Mutating a helical minibinder against the exodeoxyribonuclease 7 small subunit

A lone tyrosine stood out at the binding site of the exodeoxyribonuclease 7 small subunit, on a helical surface that mixed hydrophobic side chains with charged ones. An 84-residue minibinder lay against this surface, mainly through its second and third helices.

Target: MADDRSASFEGSLQRLEQIVKALETEEPDLERAVLLYKEGRELVARCEGLLKTAQQAIDAVNAPPTPSRPTEDALDDELEI

Starting binder: MREAERVFRRAVRLRRRFERIERRHPETEEIRQIRRIVQLVYRLAKRLRRRARGRSSVRFRIIFLLLVELLEVLEEVLDRLEDA

Predicted structure:
Amino acid sequence: MADDRSASFEGSLQRLEQIVKALETEEPDLERAVLLYKEGRELVARCEGLLKTAQQAIDAVNAPPTPSRPTEDALDDELEI
Amino acid sequence: MREAERVFRRAVRLRRRFERIERRHPETEEIRQIRRIVQLVYRLAKRLRRRARGRSSVRFRIIFLLLVELLEVLEEVLDRLEDA
């Protein structure tokens, strides 16, 4: 599984900042400005997902969830061998 | 441009709201992630206000739209954290 969420997060923020700086400094023509905007919106959507996930994790700490995933730490199946 | 000033004022209020929230929460990775995005939005809004002053162009409008979308999401997230 691709557990590079921390690297993806940092990369997304860096790219979003680069897009804003490019819009400010390059004075791109309309076609390039539209492409930068489309990429920027994709990165904002990624940030939205990350923020919503973070908020839900914080809410879970504040609310007692009854069901939790089974933990395998209490019993080790290899003990039967 | 008045829109840039309005966006900057929203970003200032958002940062102040988050500073109050983070005092009440442990320093978790989730809090750090939210902080990084709050700080990014504040920095970009401050830059937009400075750079867009007296100007109106498509490029600054695009930056404005991206910042507003981020502000809206952050405001929703902070609203829920404050009510929790």

All structures were modelled, and every gain or loss in binding was a computed judgment of the interface, not a measurement. Each step mutated the running best, initially the starting binder. Mutated positions always belong to the binder.

Step 1 changed I to L at position 34, R to K at 59 and V to Y at 77. I34 had rested on target L51 and A54, R59 on target L23 and E27, and V77 on target L51 and Q55. The variant showed greatly reduced predicted binding. K59 formed a salt bridge with target E27 and Y77 kept the valine's partners, but L34 made no stable contact. Its different branching may have fitted poorly, though no mutation was tested alone.

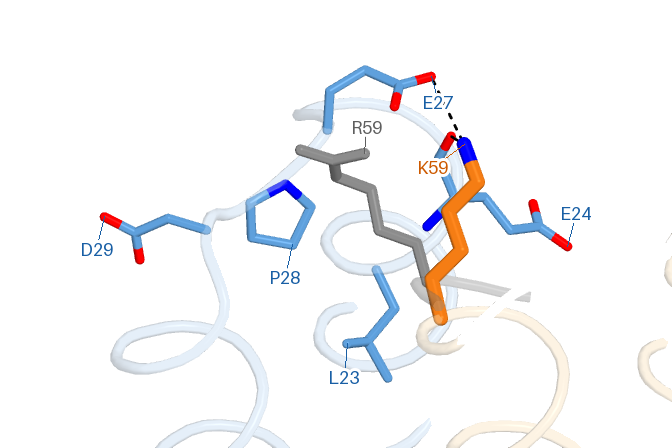
R to K at position 59 near target L23, E24 and E27, with the old side chain gray, the new one orange and target residues blue. These views use one predicted model apiece and draw its polar contacts as dashes; the text follows the consensus of the predictions, so the two can differ.

Step 2 changed I to P at position 31, which had touched target I58, and E to V at 69, which had grazed target Y37, R41 and V44. Introduced together, these were a large predicted setback. The model could not place the binder reliably. Proline lacks a backbone amide hydrogen and may have disturbed the second helix.

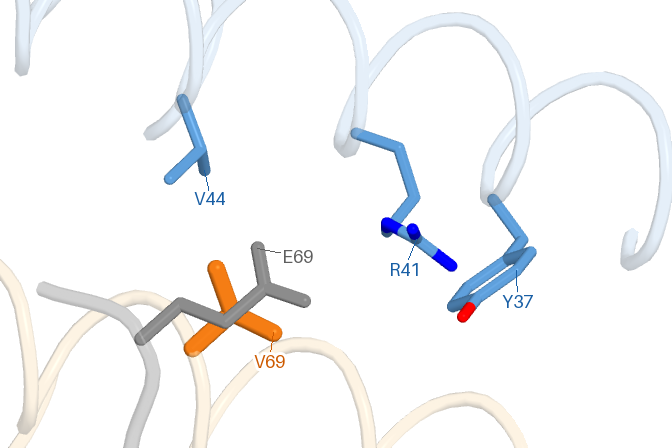
E to V at position 69, with target Y37, R41 and V44.

Step 3 changed E to L at position 30 and E to Y at 69. E30 had lain against target A54, A57 and I58, while E69 had only brushed the target. Binding was expected to stay about level with the running best, and neither mutation was kept. L30 reached target L51 and Q55, and Y69 lay on target R41 and V44. However, binder I31 and I34 lost their contacts, perhaps cancelling any gain.

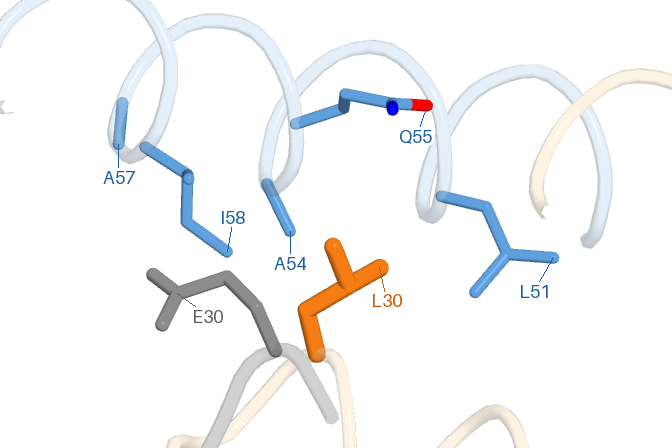
E to L at position 30, with target L51, A54, Q55, A57 and I58.

Step 4 changed V to I at position 73, which had touched target E48 and L51, and R to K at 80, which had touched target Q55 and paired with target D59. The model rated this an improvement, making it the running best. I73 retained only target E48, K80 lost the salt bridge, and binder L81 picked up target Q55. These contacts did not readily explain the gain.

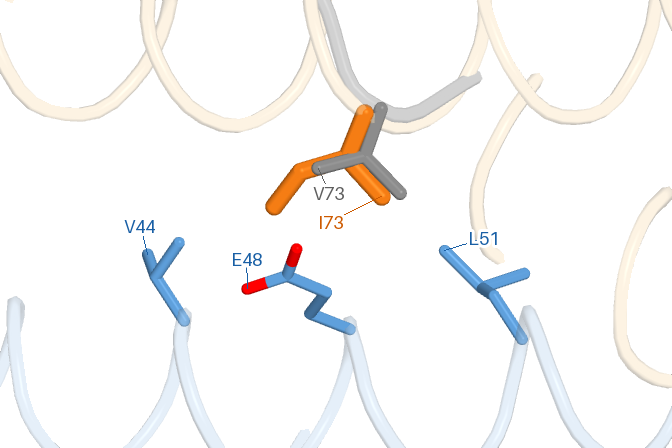
V to I at position 73, with target V44, E48 and L51.

Step 5 changed I to L at position 34, L to E at 66 and L to Y at 70. I34 had met target L51 and A54, L66 had covered target Y37, G40 and R41, and L70 had touched target V44. Together they yielded a much looser predicted binder, in a shifted pose. L34 kept only target L51, E66 formed a salt bridge with target R41, and Y70 hydrogen-bonded to the target backbone. Those polar bonds probably could not repay placing a charge and a bulky ring where two leucines had fitted.

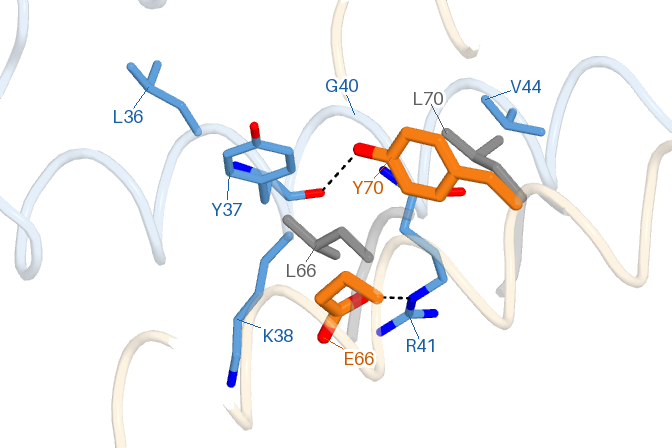
L to Y at position 70 and L to E at 66, with the old binder overlaid on the new pose near target Y37, G40, R41 and V44.

Step 6 changed L to F at position 40, which had rested on target L13 and E17, and A to N at 84, which had skimmed target D59. This variant was thought better able to bind and became the running best. F40 additionally reached target L16, and N84 settled against target D59. Either added contact could have helped, despite binder R43 losing its salt bridge with target E17.

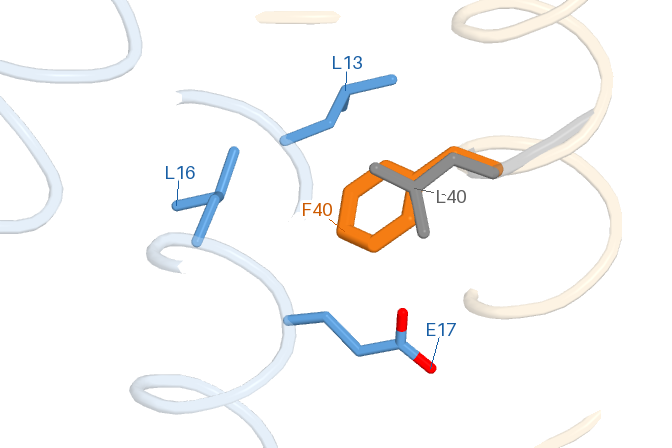
L to F at position 40, with target L13, L16 and E17.

Step 7 changed I to F at position 37, L to S at 81 and N to F at 84. I37 had nestled among target F9, L13, C47 and L51, L81 had met target Q55 and I58, and N84 had met target D59. The variant showed sharply reduced binding in the model. F37 kept the same partners, but S81 hardly reached the target and F84 found no lasting contact. The binder's C-terminal end had plausibly lost its hold.

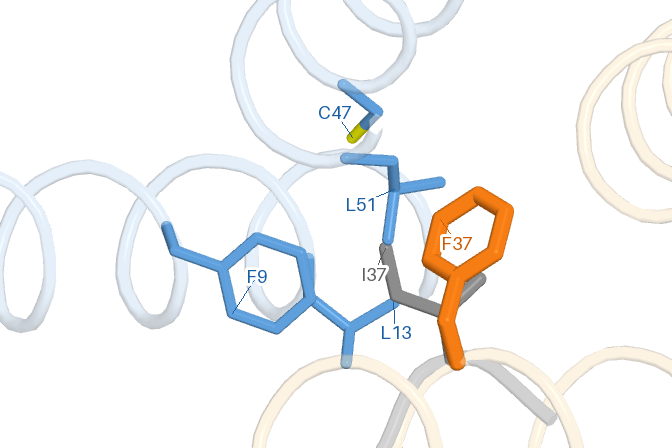
I to F at position 37, with target F9, L13, C47 and L51.

Step 8 changed L to R at position 44, which had touched target V20, and R to Y at 47, which had paired with target E24. The pair was predicted to be roughly neutral and was not kept. R44 still touched target V20 and took over the salt bridge to target E24, with Y47 lying against that glutamate. Moving the charge one helical turn apparently preserved the interaction.

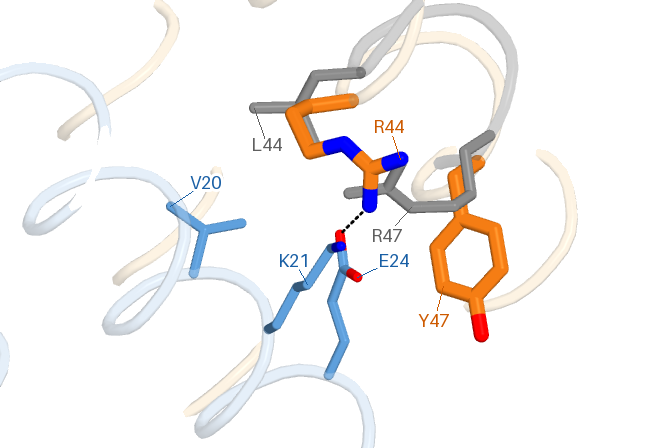
L to R at position 44 and R to Y at 47, with target V20, K21 and E24.

Step 9 changed I to V at position 34, beside target L51 and A54, and L to V at 66, over target Y37, G40 and R41. Binding was expected to decrease relative to the running best. V34 kept only target L51, and V66 only target Y37. Both remained hydrophobic but were probably too short to fill the same space.

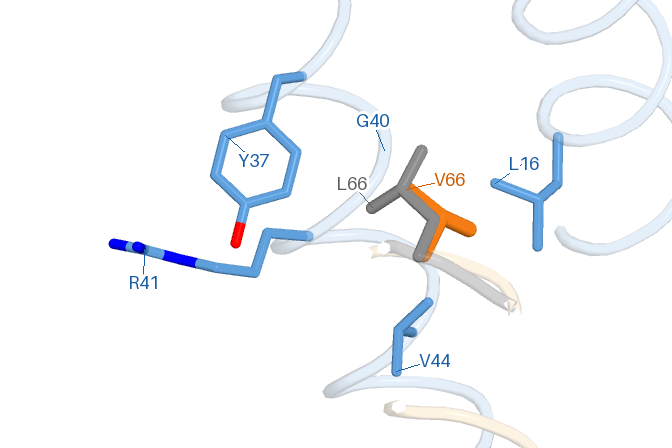
L to V at position 66, with target Y37, G40 and R41.

Step 10 changed Q to M at position 33, which had touched target F9, and K to Q at 80, which had touched target Q55. The prediction was an improvement on the running best, and both mutations were carried forward. Q80 kept its partner, while M33 spanned target F9, L50 and L51. A flexible nonpolar chain likely suited that hydrophobic patch better than an amide, even though binder I34 lost its contacts.

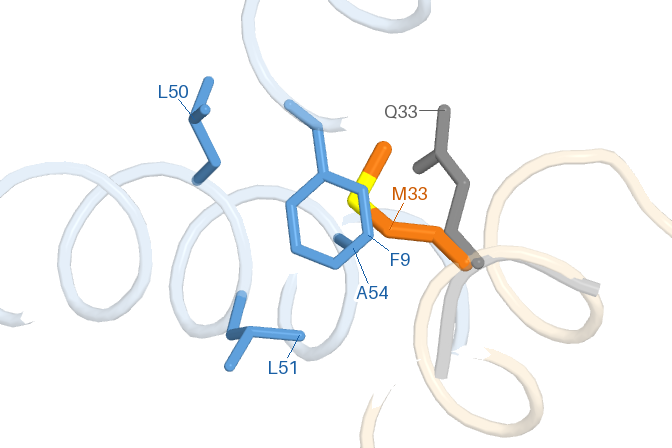
Q to M at position 33, with target F9, L50, L51 and A54.

Step 11 changed L to E at position 66, which had covered target Y37, G40 and R41, and Q to R at 80, next to target Q55. The result was a far looser predicted binder, with no dependable placement on the target. Earlier designs had docked with R80, so suspicion fell on E66, whose charge would be costly to bury.

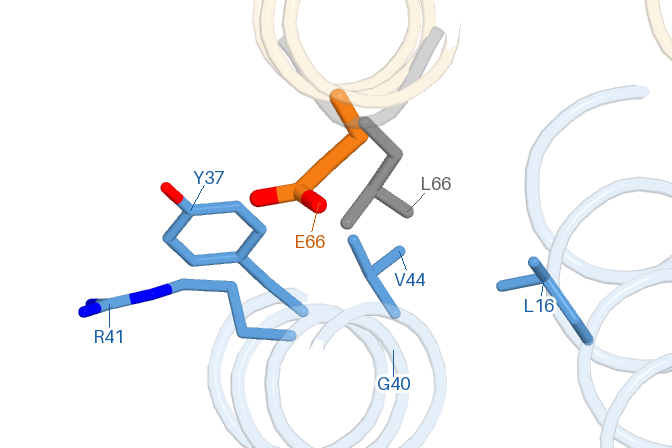
L to E at position 66, overlaid on the earlier pose near target Y37, G40 and R41.

Step 12 changed H to Y at position 25 and E to L at 30. H25, in a loop, had touched target I58 and hydrogen-bonded to target N62, while E30 had lain on target A54, A57 and I58. The variant was thought less able to bind. L30 traded target A57 for Q55, and Y25 had no consistent partner. Since L30 had appeared in a neutral variant, losing the histidine's contacts seemed the likelier cause.

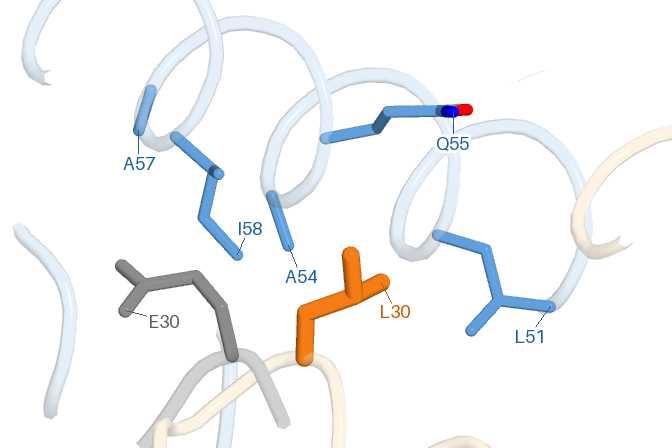
E to L at position 30, with target A54, Q55, A57 and I58.

Step 13 changed F to M at position 40, R to S at 59 and I to V at 62. F40 had covered target L13, L16 and E17. R59 had touched target L23 and bonded to the backbone of target E24 and E26, and I62 had met target L23, A33 and Y37. The variant showed improved predicted binding and became the running best. M40 gave up target L16, V62 gave up target A33, and S59 hydrogen-bonded to the backbone of target L23. The smaller side chains may have let neighbors settle, as binder R43 regained target E17 and binder R51 paired with target E27.

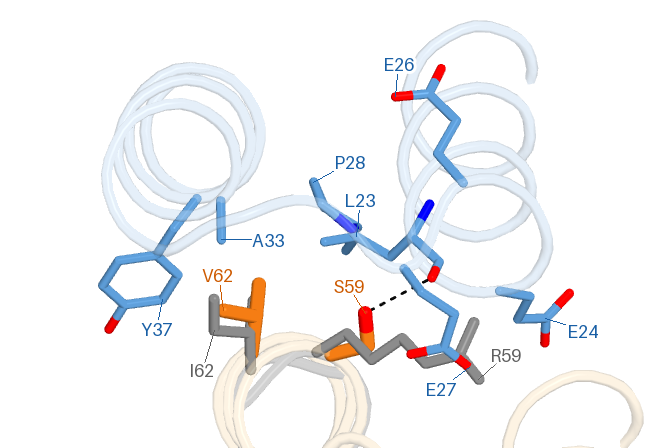
R to S at position 59 and I to V at 62, with target L23, E24, E27, A33 and Y37.

Step 14 changed R to D at position 43, which had paired with target E17, and L to R at 66, which had lain on target Y37, G40 and R41. These were a severe predicted setback, leaving the pose uncertain. Both could have put like charges together, D43 near target E17 and R66 near target R41.

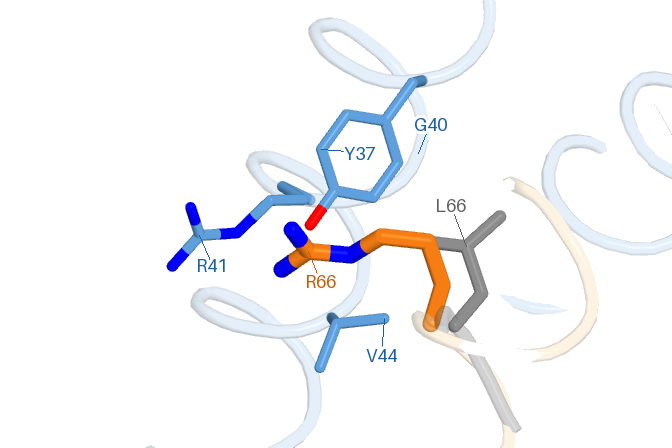
L to R at position 66, overlaid on the earlier pose near target Y37, G40, R41 and V44.

Step 15 changed I to V at position 31, which had touched target I58, and L to Y at 81, which had touched target Q55 and I58. Binding was expected to fall below the running best. Neither new residue held a stable contact, and binder H25 also left target I58. Uncovering that hydrophobic side chain probably contributed.

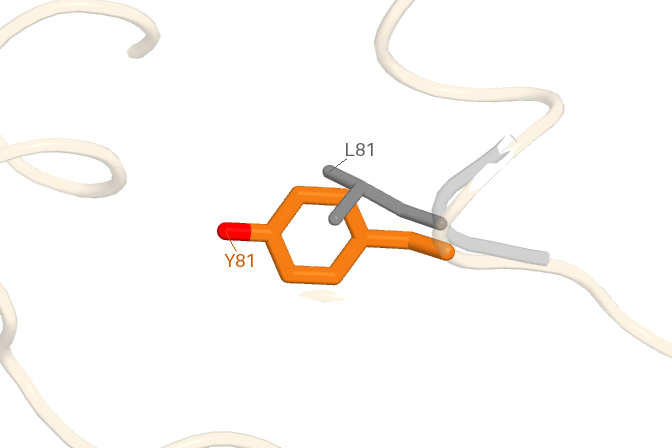
L to Y at position 81, with the old binder overlaid on the new pose.

Step 16 changed I to K at position 31, against target I58, and M to I at 40, against target L13 and E17. The model judged this a regression from the running best. I40 kept both partners, but K31 scarcely reached target I58, suggesting that a charged chain was a poor cover for it.

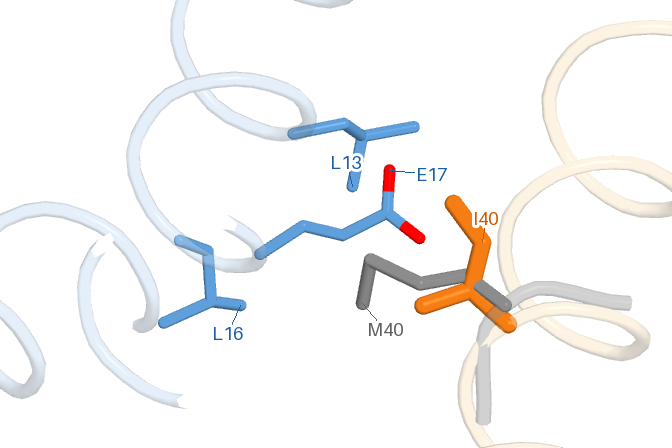
M to I at position 40, with target L13, L16 and E17.

The best design overall came from step 13, with a confidently modelled interface and far better predicted binding than the start. It carried M33, M40, S59, V62, I73, Q80 and N84.

Final binder: MREAERVFRRAVRLRRRFERIERRHPETEEIRMIRRIVQMVYRLAKRLRRRARGRSSVSFRVIFLLLVELLEILEEVLDQLEDN

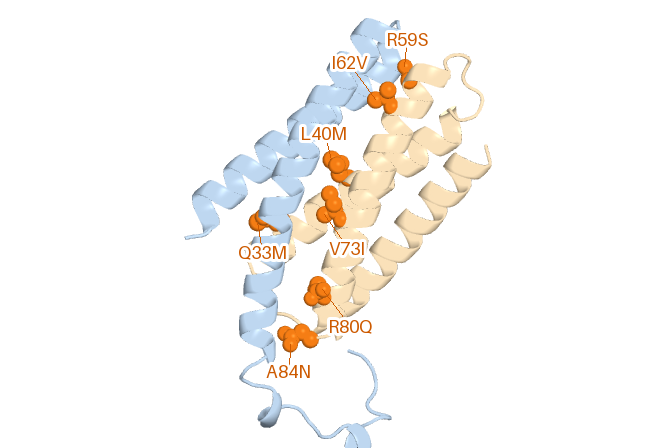
The final complex, with the target pale blue, the binder pale orange and side chains differing from the start as orange spheres.

The predictions favored a hydrophobic binder face with a polar rim, although mutations always came in groups, so individual credit remained an inference. Binder L66 belonged over target Y37, G40 and R41, and binder I31 and L81 around target I58. Every variant replacing one of these, or binder I34, fared worse. Nonpolar chains suited the patch around target F9, L13 and L50, served by binder M33, I37 and M40, while small S59 and V62 fitted beside target L23.

At the rim, the predictions favored binder arginines facing target E17, E24 and E27, along with H25 near target N62, Q80 near target Q55 and N84 near target D59. They argued against a charged or shortened side chain at position 66, proline in the second helix, an acid facing target E17, and substitutions that left target I58 uncovered.